# Substitutions in a minibinder against a TipAS domain protein

The target was a TipAS antibiotic-recognition domain-containing protein from Clostridia.

Target sequence: MKSHETEVRSRWGNTDAYREHEQKTKNYTKEKWTETNDGLMAIFAEFAAVKASGARSDSAEAQALAAKLQAHITENYYTCTGEILAGLGKMYVADERFKNNIDKYGKGTAEFASGAIAIFCGNV

Starting binder sequence: KDIVDFMRWLKKNMGEKGIMVSAMLFEAGVDQAFKEARAKGLSPKEVEEEAEEARQDLMEIFNEIFDSPDNQ

All structures and binding effects described here were computed rather than measured, and would need confirming by experiment.

1. The first candidate, L58V, gave no real change in predicted binding. In the binder's third helix, leucine had rested against the target's V8 and W12, while the shorter valine reached only W12. Binder M24 also picked up target L88. Losing the V8 contact seemed tolerable, and the starting design remained the parent sequence.

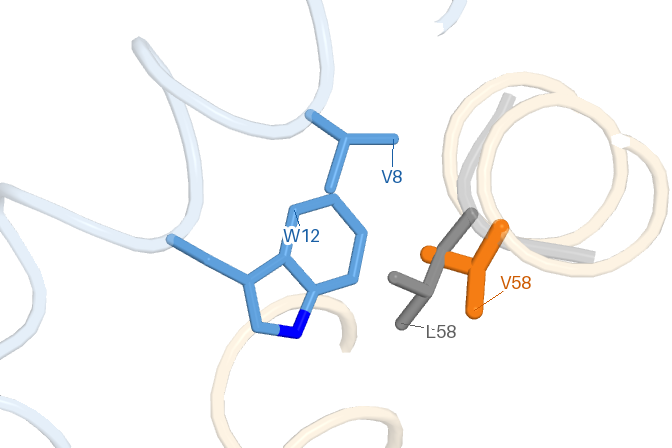
L58V beside target V8 and W12, with the old side chain in gray, the new one in orange and target residues in blue. Throughout, dashed lines are the polar contacts of just the one model drawn; the discussion ignores those that don't recur across predictions.

2. For this binder, F26I was predicted to help binding. The phenylalanine in the second helix had touched target M91 and F98, and isoleucine kept only M91. The binder's N-terminus also rearranged: it gave up some contacts with target R9, W12 and Y18, while binder D2 and I3 settled against target G13, I3 through a hydrogen bond between backbones. The smaller hydrophobic side chain may have let the binder seat better. This became the parent sequence.

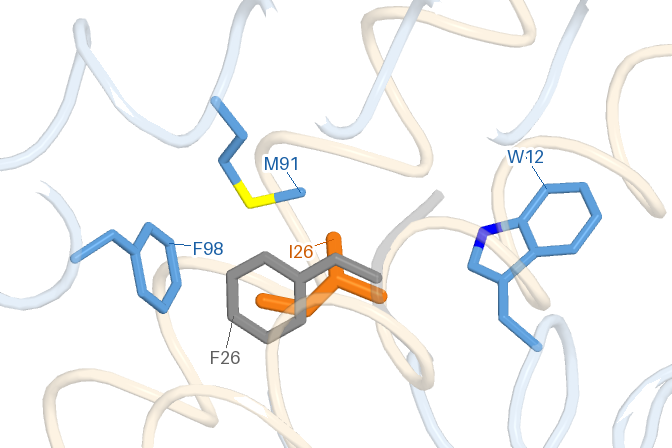
F26I with target W12, M91 and F98.

3. The prediction for D2M was reduced affinity. In the binder's opening loop, aspartate had formed a salt bridge with target R9, touched G13 and hydrogen-bonded to Y18 through its backbone. Methionine merely lay against target R9 and S10, and the bond from binder I3 to target G13 disappeared. The negative charge probably helped hold this loop in place, and D2 was kept.

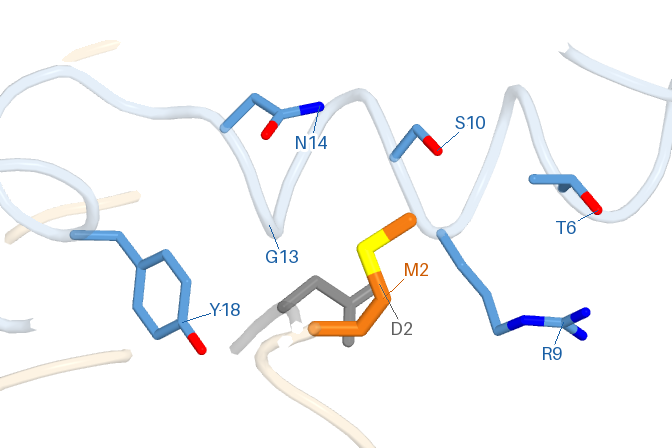
D2M among target T6, R9, S10, G13, N14 and Y18.

4. Placed in the parent sequence, D5G seemed inconsequential for modelled binding. This aspartate in the first helix had also formed a salt bridge with target R9, which glycine only grazed. Binder D2 may have been a sufficient partner for that arginine. The substitution was not carried forward.

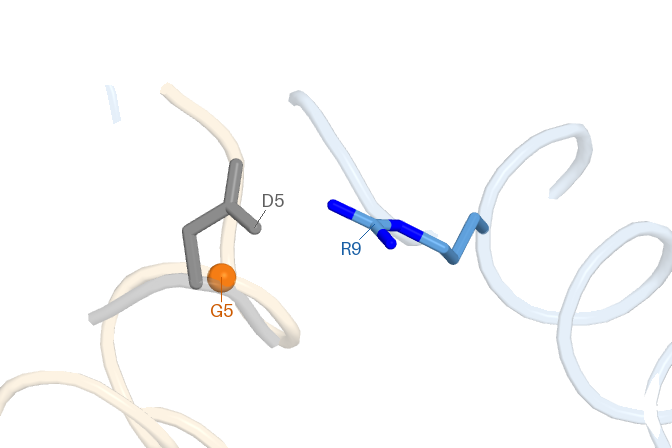
D5G next to target R9.

5. W9M made a binder of about the same predicted strength. Tryptophan in the first helix had leaned on target W33, whereas methionine found no lasting partner. Other binder residues lost touch with target K30, N37 and Y77, and binder R55 gained target M91. The contact between the aromatic rings appeared dispensable, and the parent sequence stood.

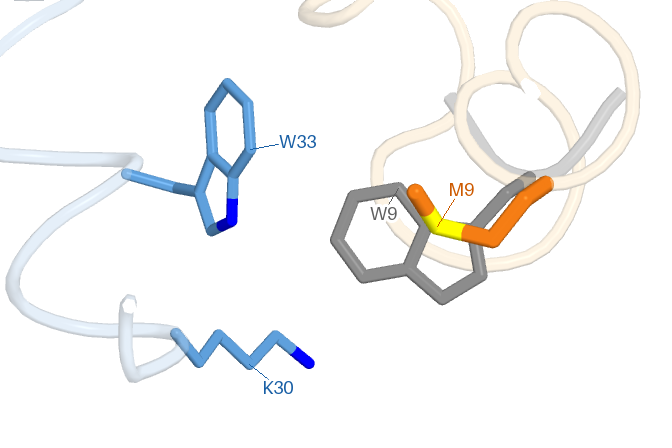
W9M with target K30 and W33.

6. For this binder, I3M was computed to be binding-neutral. At the start of the first helix, methionine reproduced isoleucine's contacts with target G13 and Y18, including the hydrogen bond to G13. That bond joined main-chain atoms, which may explain why another hydrophobic side chain served equally well. The parent sequence kept I3.

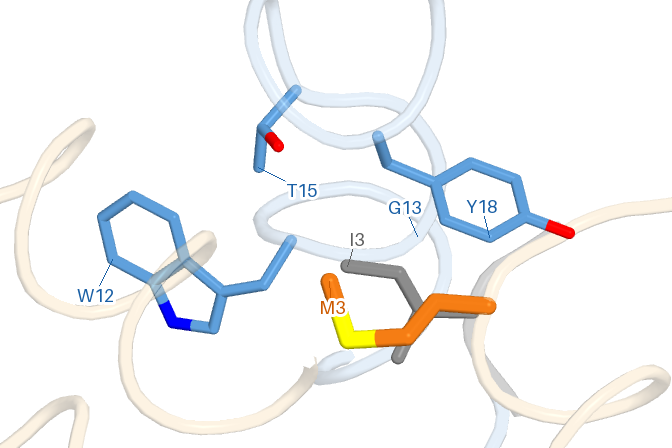
I3M near target W12, G13, T15 and Y18.

7. E53I was classed as neutral for predicted affinity. Neither side chain at this third-helix position engaged the target consistently, so removing the charge presumably mattered little. Elsewhere, some contacts formed, such as binder F34 with target E83, and others lapsed, such as binder M20 with target F44. The candidate was set aside.

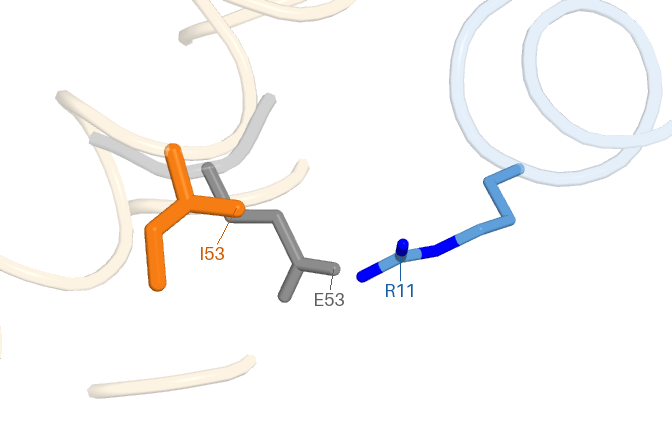
E53I shown with target R11.

8. It seemed that I61V made little difference to expected binding. In the third helix, valine met target E5 and V8 just as isoleucine had, suggesting that a slightly smaller branched side chain could cover this patch. A salt bridge to target R11 also passed from binder E50 to D57. The parent sequence was unchanged.

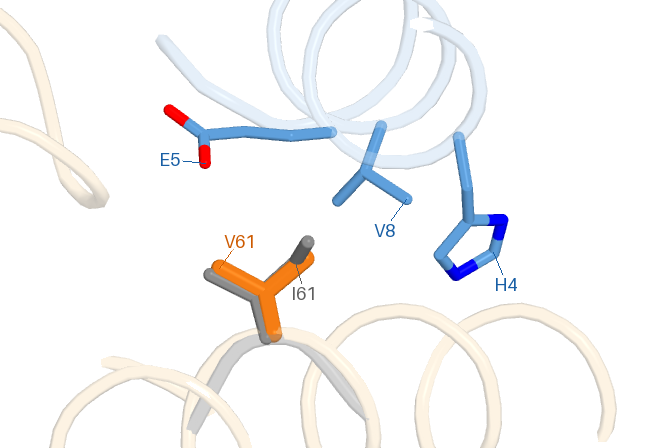
I61V beside target H4, E5 and V8.

9. K1M brought no appreciable change in modelled binding. The binder's terminal lysine had only brushed target N14, Y18 and E22. Methionine made a backbone hydrogen bond to target Y18, but a bond at a potentially mobile chain end may have been worth little. K1 stayed.

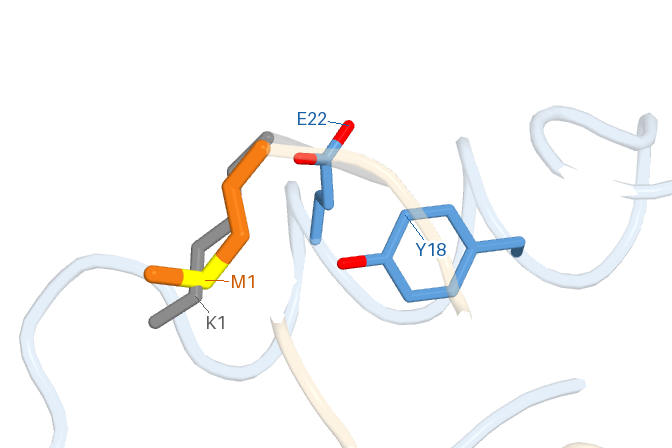
K1M with target Y18 and E22.

10. Together, I19P and E27L were predicted to be binding-neutral. Both lay in the second helix. Proline largely withdrew from target R97 and F98, which isoleucine had contacted. Leucine kept glutamate's contacts with target G87, L88 and M91 and added I84, a reasonable match for that nonpolar surface. A gain may have offset a loss, or both substitutions may have been unimportant. Neither was retained.

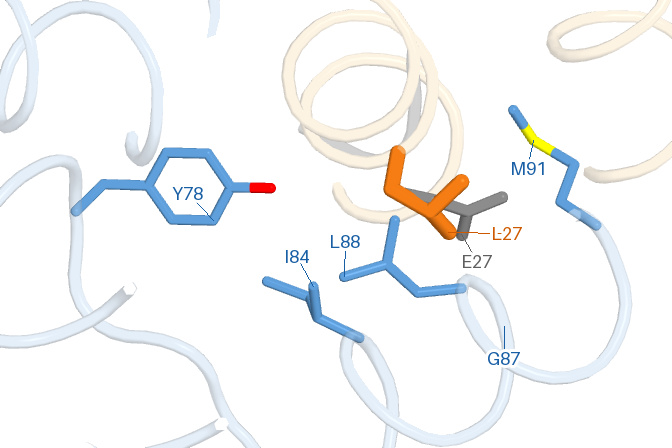
E27L among target Y78, I84, G87, L88 and M91.

11. The computed verdict on E53N was essentially unchanged affinity. Asparagine, like glutamate and isoleucine before it, had no stable partner on the target, although binder R55 gained contact with target M91. With charged, hydrophobic and neutral polar residues faring alike, position 53 appeared to contribute little. The parent sequence stood.

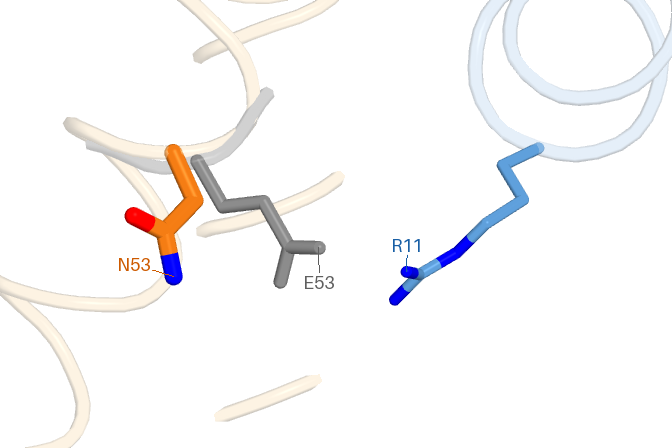
E53N shown with target R11.

12. Placed together in the parent sequence, D31Y and F66Y appeared favorable to predicted binding. In the second helix, D31 had touched target I84 but sat near the negative charge of E83. Tyrosine removed that pairing and spread across target T81, E83 and I84, while binder F34 also reached E83. In the third helix, F66 had made a backbone hydrogen bond to target R97, and Y66 rested against that arginine instead. Relief of charge repulsion was a plausible explanation, but neither substitution was tested alone. Both entered the parent sequence.

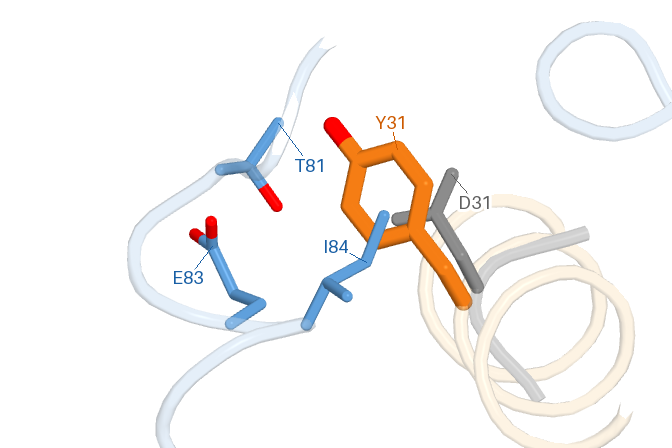
D31Y beside target T81, E83 and I84.

13. A28V yielded a binder expected to be about as strong as its parent. Alanine in the second helix had only skimmed target T15, A17, Y18 and Y78, and valine made firmer contact with A17 and Y78. Losses elsewhere, including the salt bridge from binder K35 to target D16, may have cancelled any benefit. A28 was kept.

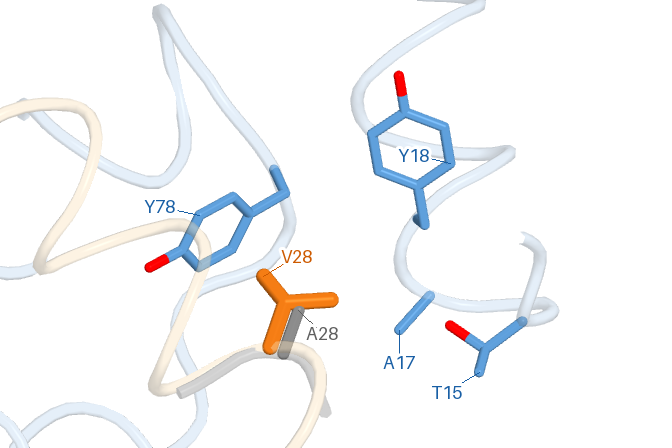
A28V among target T15, A17, Y18 and Y78.

14. For this binder, M14L with E48R was predicted to hinder binding. Leucine in the first helix preserved methionine's contact with target W33. In the third helix, E48 had formed a salt bridge with target K90, whereas arginine, positive like the lysine, found no partner. The charge reversal looked the likelier cause, though the paired test could not establish that. Both substitutions were dropped.

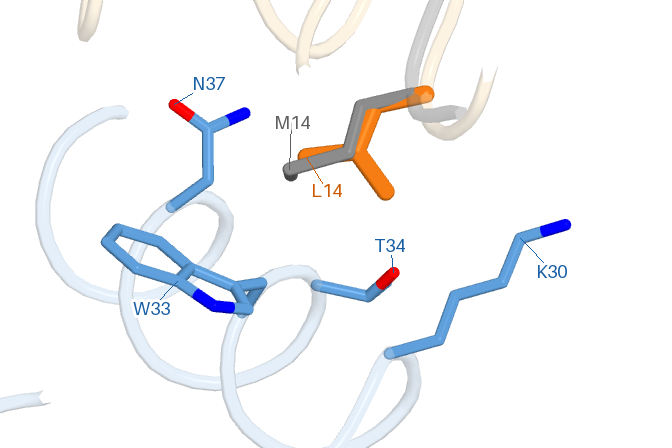
M14L with target K30, W33, T34 and N37.

15. The pair D2N and E36V was computed to be affinity-reducing. Asparagine kept the backbone hydrogen bond to target Y18 and touched R9, but could not form the salt bridge, and both it and binder I3 left target G13. In the second helix, valine lost glutamate's faint contact with target W12. The resemblance to D2M pointed toward the missing charge at position 2, without excluding a role for E36V. The parent sequence was retained.

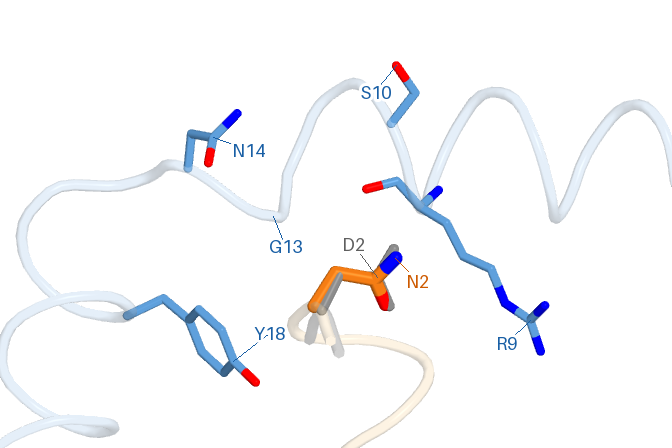
D2N near target R9, S10, G13, N14 and Y18.

16. In the parent sequence, F6A appeared strongly favorable to modelled binding. Phenylalanine in the first helix had contacted target Y18, H21 and W33, and alanine retained only Y18. However, binder L10 now reached target W33, binder M20 reached target L40, and binder V21 reached target Y77. The bulky ring may have been propping the surfaces apart, so that removing it let other hydrophobic residues settle in. This candidate became the parent sequence.

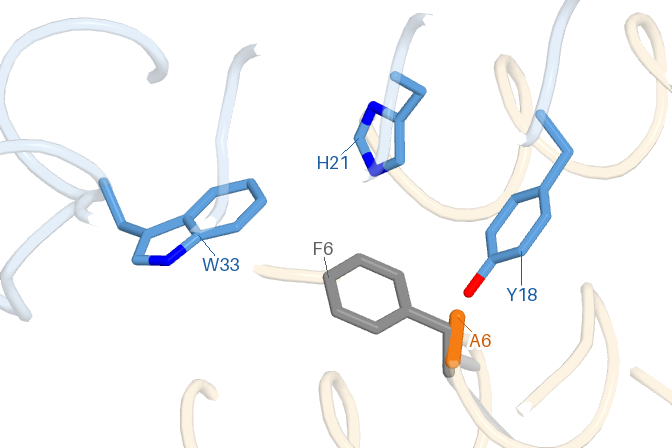
F6A with target Y18, H21 and W33.

17. A33K gave a far worse predicted binder. Alanine in the second helix had sat against target W12. Lysine still touched that ring but brought a positive charge close to target R11, and contacts from binder M59 to target M91 and from binder Y66 to target R97 were lost. Repulsion, added bulk or both probably disturbed the fit. A33 stayed.

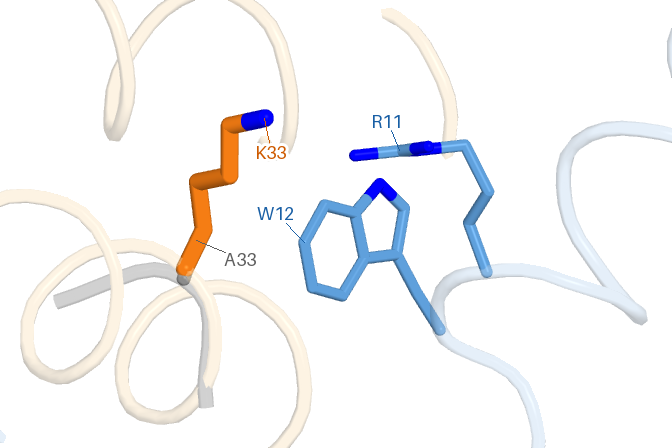
A33K beside target R11 and W12.

18. E27D combined with E60M was expected to hinder binding. Aspartate kept the second helix's contacts with target G87, L88 and M91, adding I84 and a hydrogen bond to the L88 backbone. In the third helix, methionine replaced glutamate's hydrogen bond to target H4 with simple contact. Losing that bond, or holding a shorter charged side chain against a nonpolar patch, might have been costly, but the contacts did not settle the cause. Neither substitution was adopted.

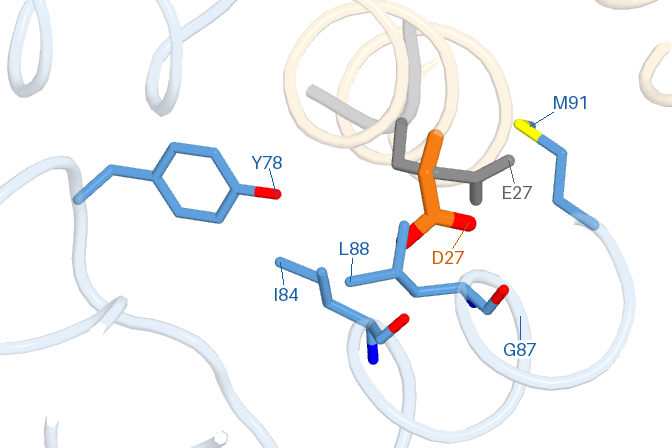
E27D among target Y78, I84, G87, L88 and M91.

19. The prediction for V4E was sharply reduced affinity. Valine in the first helix had nestled against target E5 and R9, and glutamate held on to neither. Binder D2 also lost its salt bridge to target R9, and binder I3 came away from target G13. Although the valine's partners were charged, it probably lay along their hydrocarbon stems, where a glutamate would fit poorly and could be repelled by target E5. V4 was kept.

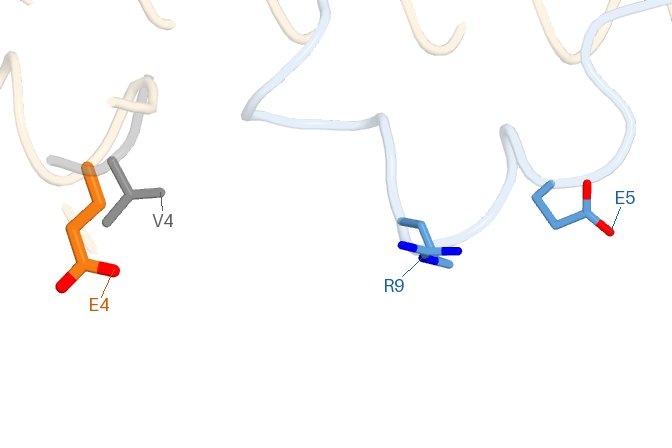
V4E with target E5 and R9.

The best design overall was candidate 16, which carried F6A, F26I, D31Y and F66Y. Its predicted binding was far better than that of the starting design, and its interface was modelled with confidence.

Final binder sequence: KDIVDAMRWLKKNMGEKGIMVSAMLIEAGVYQAFKEARAKGLSPKEVEEEAEEARQDLMEIFNEIYDSPDNQ

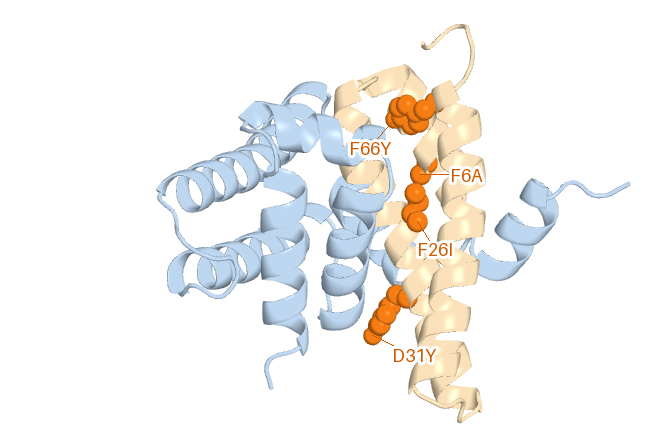
The whole final complex, with the target in pale blue, the binder in pale orange and the side chains that differ from the start as orange spheres.

In that model, the binder's second helix supplied a broad hydrophobic contact. Binder M20 lay among target residues including L40, F44, Y92 and F98, and binder M24 met target L40, I73, Y77 and Y78. The third helix engaged target V8, W12, R97 and F98. M20 and M24 were never varied, so their importance was inferred from the structure alone.

The predictions favored compact side chains at several binder positions: alanine over phenylalanine at 6, isoleucine over phenylalanine at 26, and alanine over lysine at 33. Near the N-terminus, they favored aspartate at 2 facing target R9 and nonpolar valine at 4, and every candidate that lost the backbone bond between binder I3 and target G13 fared worse. On the less certain evidence of paired substitutions, they also favored tyrosines at 31 and 66, glutamate at 48 opposite target K90, and keeping the glutamates at 27 and 60 over the aspartate and methionine pair.

Binder positions 1, 3, 5, 9, 28, 53, 58 and 61 tolerated the substitutions tried, without predicted gain. What the predictions most disfavored was replacing a small nonpolar interface residue with a larger one carrying the same charge as a target neighbor, as with glutamate at 4 near target E5 or lysine at 33 near target R11.